# Nanobody variants against a BolA family transcriptional regulator

The binder covered a helix and a neighbouring strand of a BolA family transcriptional regulator from a Legionellales bacterium, a surface that mixes hydrophobic and charged side chains.

Target sequence: MIDPRITALKDKLNSAFKPSFLDIIDDSHLHVGHAGAEDNKLHITIRIKAKALDNLKRIQQHKMIYSSMSKEIESHFHAISITIL

Starting nanobody (VHH), numbered sequentially along the chain: EVQLVESGGGLVQPGGSLRLSCAASGFTGSNYDMAWFRQAPGKEREFVAESFPGGFIIYGASVVGRFTMSRDDSKNTVYLQMNSLRAEDTAVYYCAADNPPDMIVDYYYWGQGTLVTVSS

A model of the two together, with the target as the first chain:
């Protein structure tokens, strides 16, 4: 029912940031027919609110989120969108 | 000296497409975090897309599904393919670069910008 790749990312982000809000939206339908899209990879939006991300600039927030991902988790996603709440 | 030069901006009708390029010199772009930002008149600069070494990409929510960022490391160039353009995409688009292993903090290098106008 829920894609295990999304579950794995959600678990990692929960552990790393202990967010007060976390949702991961599967955006793969927005990329259908998109040139250069890789098969077998997801396109997602991460919506997250966490104290560790408060008062940081956007690039710091992105670097923290990206650095929390293992290469194995990263390999499941072609691209992500991040919304900091 | 690090230099980033954007090109490909112009006037396009709503629903149209443009491809922006950012040629990097003075460093090996494949080792850098490369990004696109935009700034519309009277508004704050907005994150558009970011590519990490190895090709992982983060998009801004307003452009996901419509814009595609890519890299050509052999040309030390990043691209932004913009499809399904809307009037709200009108802005000066900037290329930026920073060292990705460093958790510090701002993009150090910025291009001069290329204007994209979406108008009928």

Initially, the binder's CDR2 paired with the target strand at Ile80 and met the helix at His62 and Tyr66, while CDR3 reached target Lys57, Ile59, Lys63 and Met64. All structures and binding outcomes here were computed, with no affinity measurements behind them. Each trial modified the running best, and its changes were discarded unless stated otherwise.

## 1. I58M and V105T

CDR2 Ile58 rested against target His62, Ile80 and Ile82, while CDR3 Val105 grazed target Lys57, Ile59, Gln60 and Lys63. The predicted outcome of I58M with V105T was a large loss of binding. The binder could not be placed reliably, leaving no contacts to explain the loss.

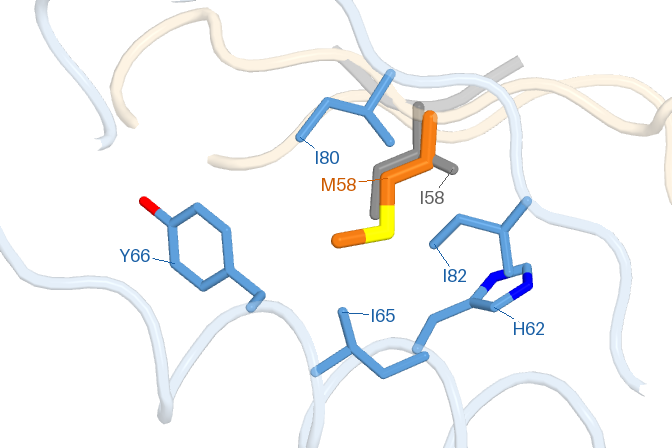
I58M near target His62, Ile80 and Ile82, with the old side chain gray, the new one orange and target residues blue. In every panel, a dashed line is a polar contact in that particular model; the description keeps to bonds found in a majority of the models.

## 2. G54R, F56L and M103L

In CDR2, Gly54 had no stable contact, and Phe56 lay against target Tyr66, Met69, Glu74, Phe77 and Ile80. CDR3 Met103 touched target Met64. The variant was predicted to engage the target more strongly than the starting design and became the running best.

Arg54 hydrogen-bonded to target Tyr66, lay along Lys71 and formed a salt bridge with Glu74. Leu56 kept the contacts of Phe56, and Leu103 only brushed target Lys63. The arginine's reach and charge plausibly helped, although this trial did not isolate them.

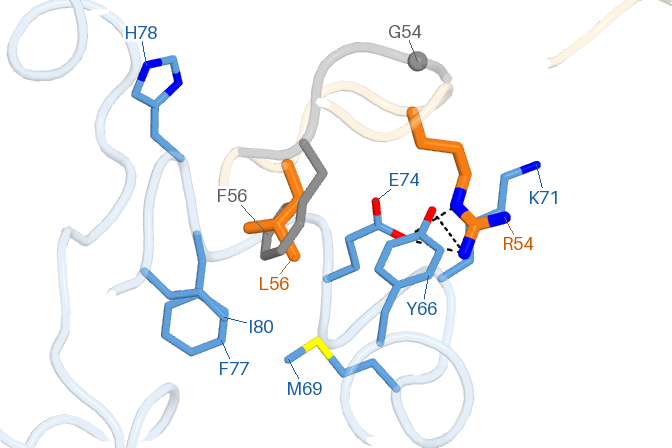
F56L and G54R near target Tyr66, Lys71, Glu74 and Phe77.

## 3. E50R and D98S

CDR2 Glu50 hydrogen-bonded to target His62, and CDR3 Asp98 formed a salt bridge with target Lys63. Adding E50R and D98S was expected to make binding weaker. Both interactions disappeared. Arg50 bonded to the backbone of target Ile59 but brought a positive charge close to Lys63, suggesting repulsion.

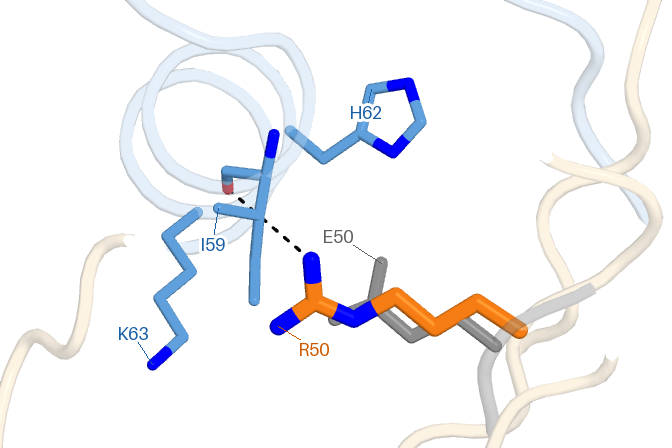
E50R near target Ile59, His62 and Lys63.

## 4. E50S and D102S

Binder Glu50 bonded to target His62, while CDR3 Asp102 only skimmed target Lys63. Per the model, E50S with D102S impaired recognition of the target. Ser50 made no lasting contact, though the Ser102 backbone bonded to target Lys63. Removing two acids near this lysine may have reduced electrostatic attraction.

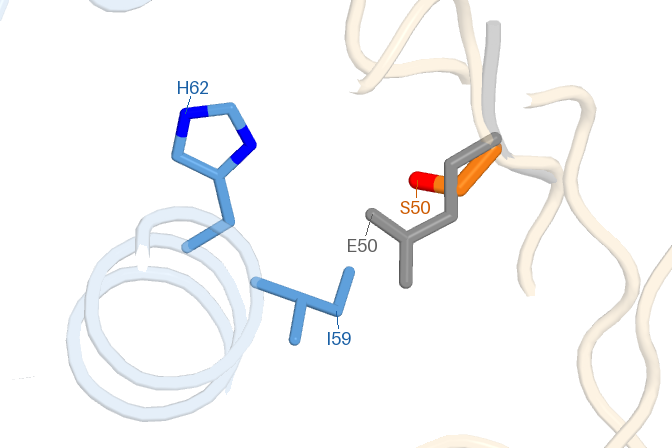
E50S near target Ile59 and His62.

## 5. L56F and D98K

Binder Leu56 occupied the largely hydrophobic patch around target Phe77, and binder Asp98 paired with target Lys63. The L56F/D98K form was predicted to grip the target far less tightly. No dependable complex emerged. Repulsion between the new lysine and target Lys63 was a possible cause, inseparable here from the restored phenylalanine.

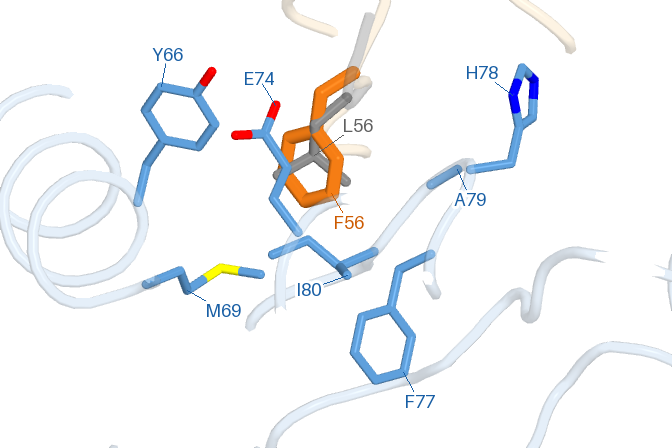
L56F near target Tyr66, Met69, Phe77 and Ile80.

## 6. L56I, Y59R and D106P

Binder Leu56 touched the target patch that includes Met69, CDR2 Tyr59 lay against target Ala79, and CDR3 Asp106 formed a salt bridge with target Lys57. The computed outcome of the three changes was a large loss of binding.

Ile56 no longer reached target Met69, and Pro106 lost the salt bridge. Arg59 kept the backbone pairing with target Ile80 but exchanged Ala79 packing for hydrogen bonds to His31 and Ser81. These bonds apparently could not offset the losses, and proline may also have constrained CDR3.

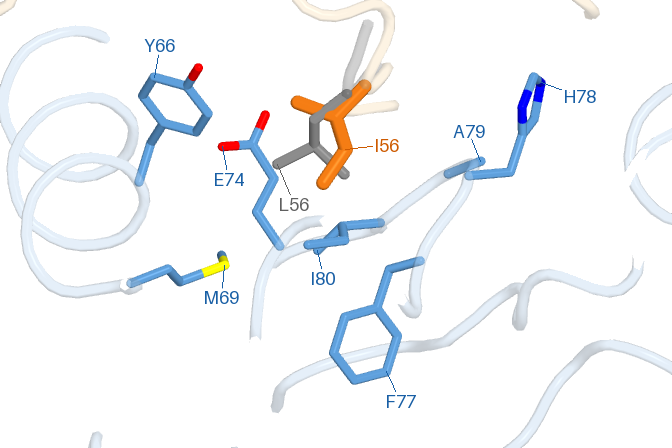
L56I near target Tyr66, Met69, Phe77 and Ile80.

## 7. R54N, L56M and D98V

Binder Arg54 engaged target Tyr66, Lys71 and Glu74, Leu56 covered the target's Phe77 patch, and Asp98 paired with target Lys63. In the prediction, this variant engaged the target far less strongly than the running best did. Its placement was too uncertain to show which change was responsible.

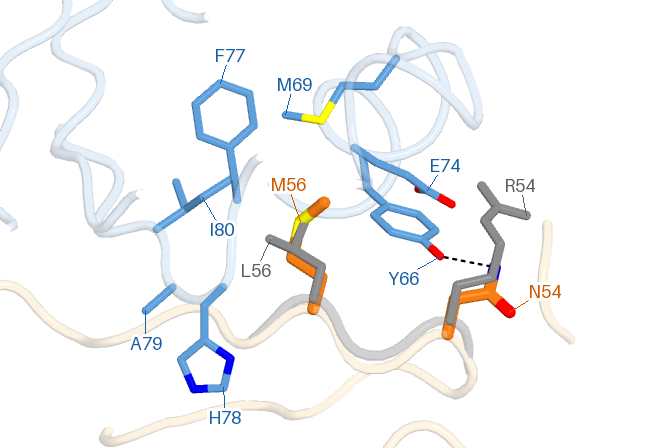
L56M and R54N near target Tyr66, Met69, Glu74 and Phe77.

## 8. R54N

This change alone replaced the CDR2 arginine that contacted target Tyr66, Lys71 and Glu74. Adding R54N was expected to make binding much weaker. No reliable structure resulted, but the single change showed that position 54 mattered. Asparagine, being short and neutral, presumably could not replace the salt bridge or the packing along target Lys71.

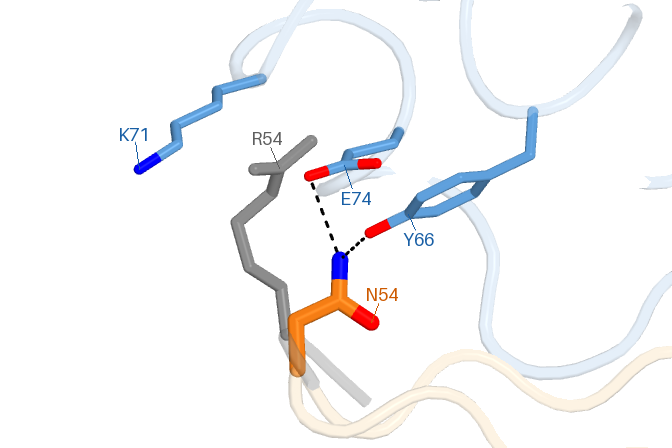
R54N near target Tyr66, Lys71 and Glu74.

## 9. Y59W and D106W

Binder Tyr59 contacted target Ala79 and the Ile80 backbone, while binder Asp106 paired with target Lys57. Per the model, the two tryptophans impaired recognition. Trp59 preserved the tyrosine's contacts, whereas Trp106 settled against target Ile59 and Gln60. The lost salt bridge was a plausible, though unisolated, cause.

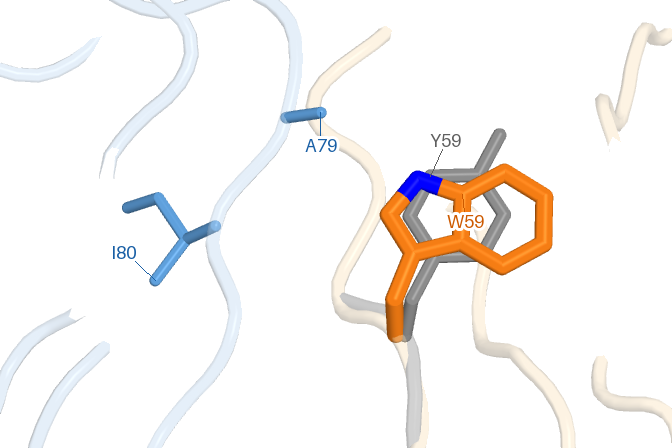
Y59W near target Ala79 and Ile80.

## 10. F52W, I57S and D98F

In CDR2, Phe52 leaned on target Tyr66, and Ile57 paired backbone to backbone with target His78 and Ile80. Binder Asp98 bridged to target Lys63. The triply changed form was predicted to grip the target less tightly.

Ser57 kept the pairing, Trp52 also reached target His62, and Phe98 met target Ile59 in place of Lys63. Binder Leu56 lost contact with target Tyr66, perhaps because the larger ring at position 52 crowded it.

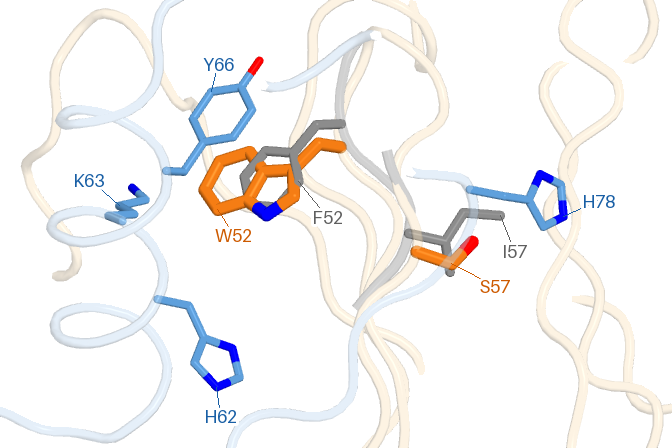
I57S and F52W near target His62, Lys63, Tyr66 and His78.

## 11. G55A and V105Y

CDR2 Gly55 lightly touched target Glu74 and His78, as binder Val105 did target Ile59 and Gln60. The predicted outcome of G55A with V105Y was a loss of binding. Ala55 grazed target His78, and Tyr105 rested on target Gln60. These contacts did not explain the loss.

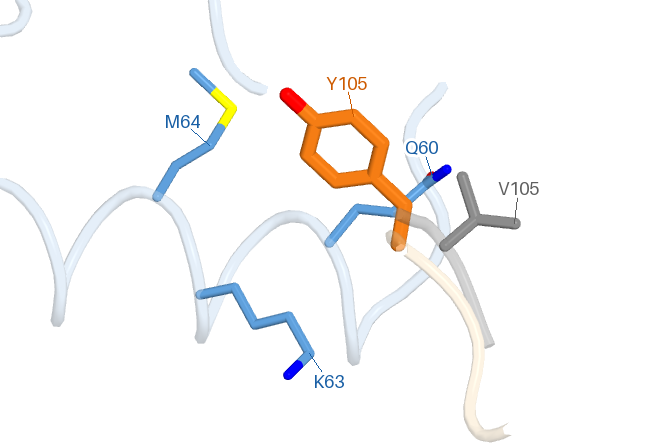
V105Y near target Gln60, Lys63 and Met64.

## 12. F52Y and I58M

Binder Phe52 met target Tyr66, and Ile58 sat against target His62, Ile80 and Ile82. The modelled variant engaged the target about as strongly as the running best did. Tyr52 kept its partner, Met58 traded target Ile80 for Tyr66, and binder Glu50 lost its bond to target His62. Broadly similar packing may explain the even result.

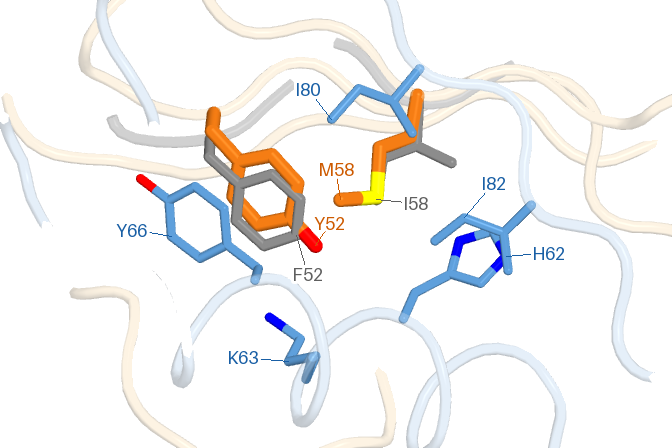
I58M and F52Y near target His62, Tyr66, Ile80 and Ile82.

## 13. D33F, V105L and D106F

CDR1 Asp33 brushed target Lys63, binder Val105 skimmed target Ile59 and Gln60, and binder Asp106 paired with target Lys57. Adding these three changes was expected to make binding much weaker. No credible binding position was found. Replacing two acids near target lysines with aromatic rings may have spoiled the charge match.

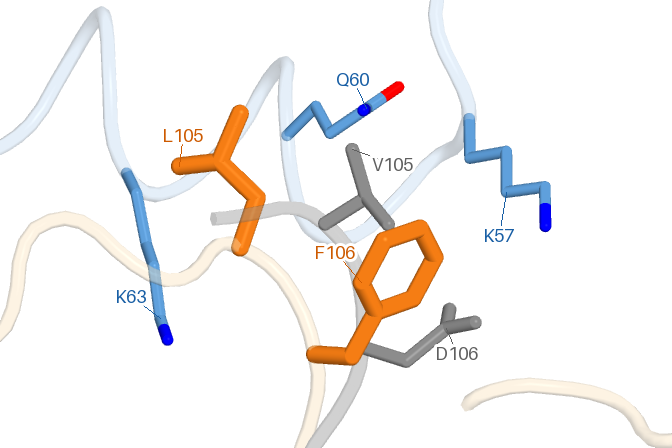
V105L and D106F near target Lys57, Gln60 and Lys63.

## 14. V105T

Binder Val105 made only glancing contact with target Ile59 and Gln60. The V105T form was predicted to grip the target more tightly and became the running best.

The backbones of binder Thr105 and Ile104 bonded to target Lys63 and Gln60, respectively, and binder Leu103 reached target Ser67. Threonine, similar to valine in shape but polar, may have let CDR3 settle against the helix. The loss in trial 1 therefore probably reflected I58M or the earlier background.

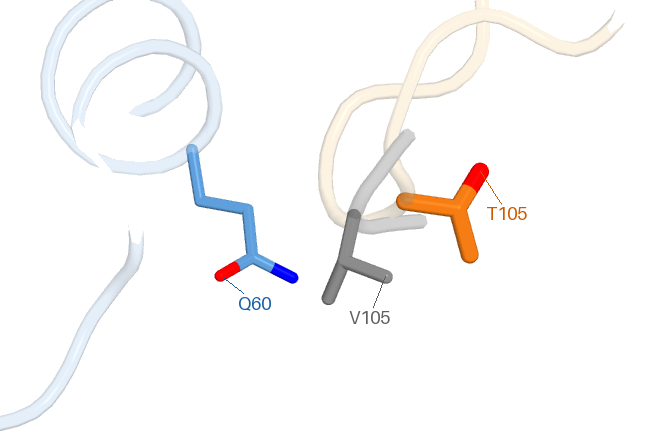
V105T near target Gln60.

## 15. P53F, R54W and T105Q

CDR2 Pro53 grazed target Tyr66, Arg54 held target Tyr66, Lys71 and Glu74, and the binder's Thr105 backbone bonded to target Lys63. Per the model, these changes severely impaired recognition. The complex was too uncertain to interpret, but the result agreed with earlier losses on replacing Arg54.

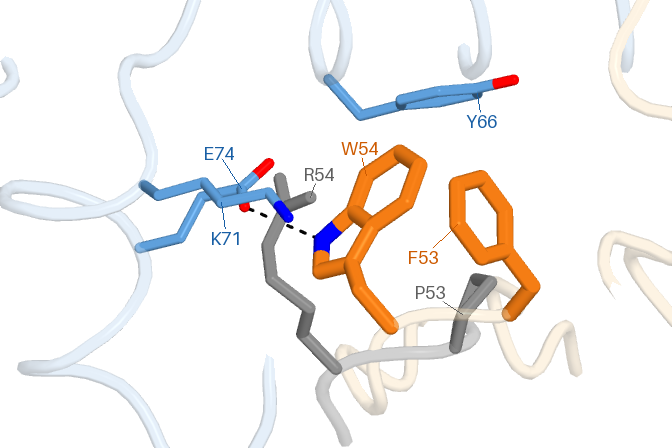
R54W and P53F near target Tyr66, Lys71 and Glu74.

## 16. F52Y and D98L

Binder Phe52 rested on target Tyr66, and Asp98 formed its salt bridge with target Lys63. The predicted outcome of F52Y with D98L was a gain in binding, and both were carried forward.

Tyr52 stayed on target Tyr66, while Leu98 made only marginal contact with target Lys63. The contacts did not account for the gain, but the Asp98 salt bridge was evidently dispensable in this background.

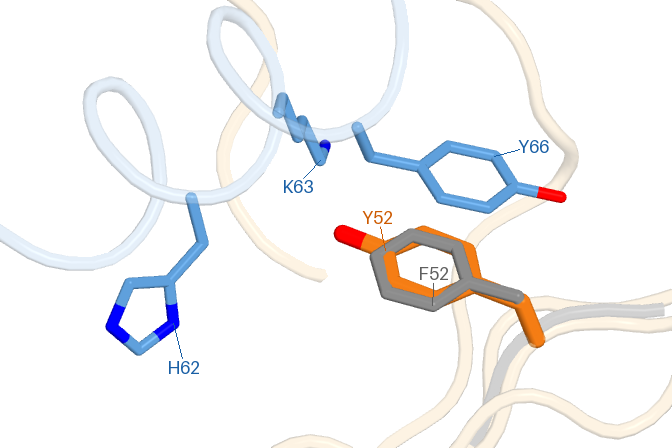
F52Y near target His62, Lys63 and Tyr66.

## 17. P100D and D102N

In CDR3, Pro100 had no persistent target contact, and the Asp102 backbone by now bonded to target Lys63. The variant was predicted to engage the target more strongly than the running best did, and replaced it.

Neither new residue held a steady contact. However, binder Glu50 gained a salt bridge with target Lys63, and binder Ile104 packed against target Lys63 and Met64, suggesting an indirect effect through loop shape.

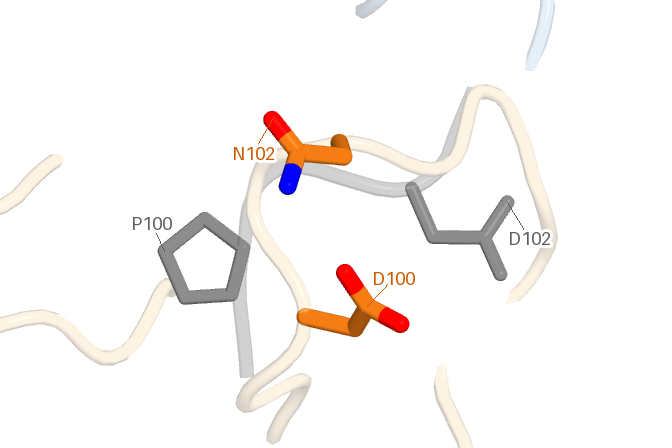
D102N and P100D, with no target residue close enough to be drawn.

## 18. I58M and N99R

Binder Ile58 lay against target His62, Ile80 and Ile82, while CDR3 Asn99 had no regular target partner. Adding I58M and N99R was expected to make binding much weaker.

Met58 again traded target Ile80 for Tyr66, and binder Glu50 again lost its bond to target His62. Arg99 found no partner, and binder Leu98 and Ile104 lost packing with target Lys63 and Gln60, respectively. Because I58M was tolerated in trial 12, the arginine may have contributed by disturbing CDR3.

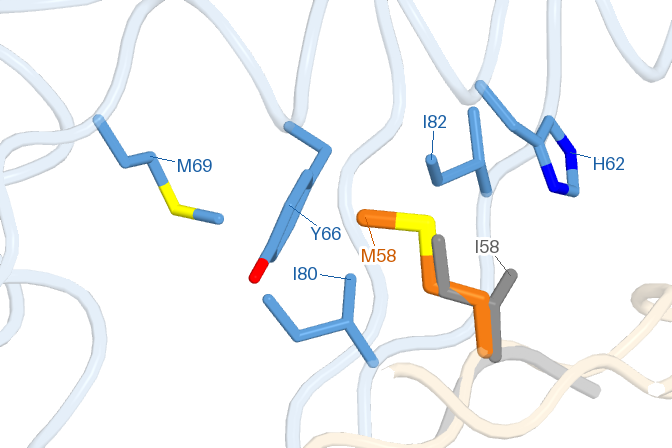
I58M near target His62, Tyr66, Ile80 and Ile82.

## Final design and target preferences

The overall best design came from trial 17 and was predicted to bind far better than the start. It carried F52Y, G54R, F56L, D98L, P100D, D102N, M103L and V105T.

Final sequence: EVQLVESGGGLVQPGGSLRLSCAASGFTGSNYDMAWFRQAPGKEREFVAESYPRGLIIYGASVVGRFTMSRDDSKNTVYLQMNSLRAEDTAVYYCAALNDPNLITDYYYWGQGTLVTVSS

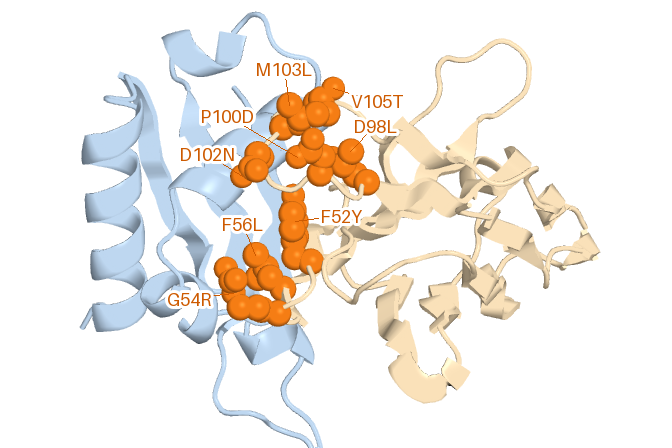
The final complex, with the target pale blue, the binder pale orange and side chains that differ from the start as orange spheres.

The predictions favored a CDR2 that paired its backbone at positions 57 and 59 with the target around Ile80. The clearest side-chain preference was a long, positive Arg54 facing target Glu74. Alongside it, the favored binder placed an aromatic ring at 52 on target Tyr66, leucine at 56 on the target's Phe77 patch, and isoleucine at 58 against target Ile80 and Ile82.

Along the helix, the predictions favored acidic binder residues Asp33 and Glu50 around target Lys63, with binder Leu98, Ile104 and Tyr107 packing against that lysine. Framework Phe37 and Phe47 covered target Ile59, and a small, polar threonine suited binder position 105.

The predictions argued most directly against replacing Arg54. On evidence from combined changes only, they also disfavored adding positive charge near target Lys63 and removing the binder's acids at 33, 50 or 106.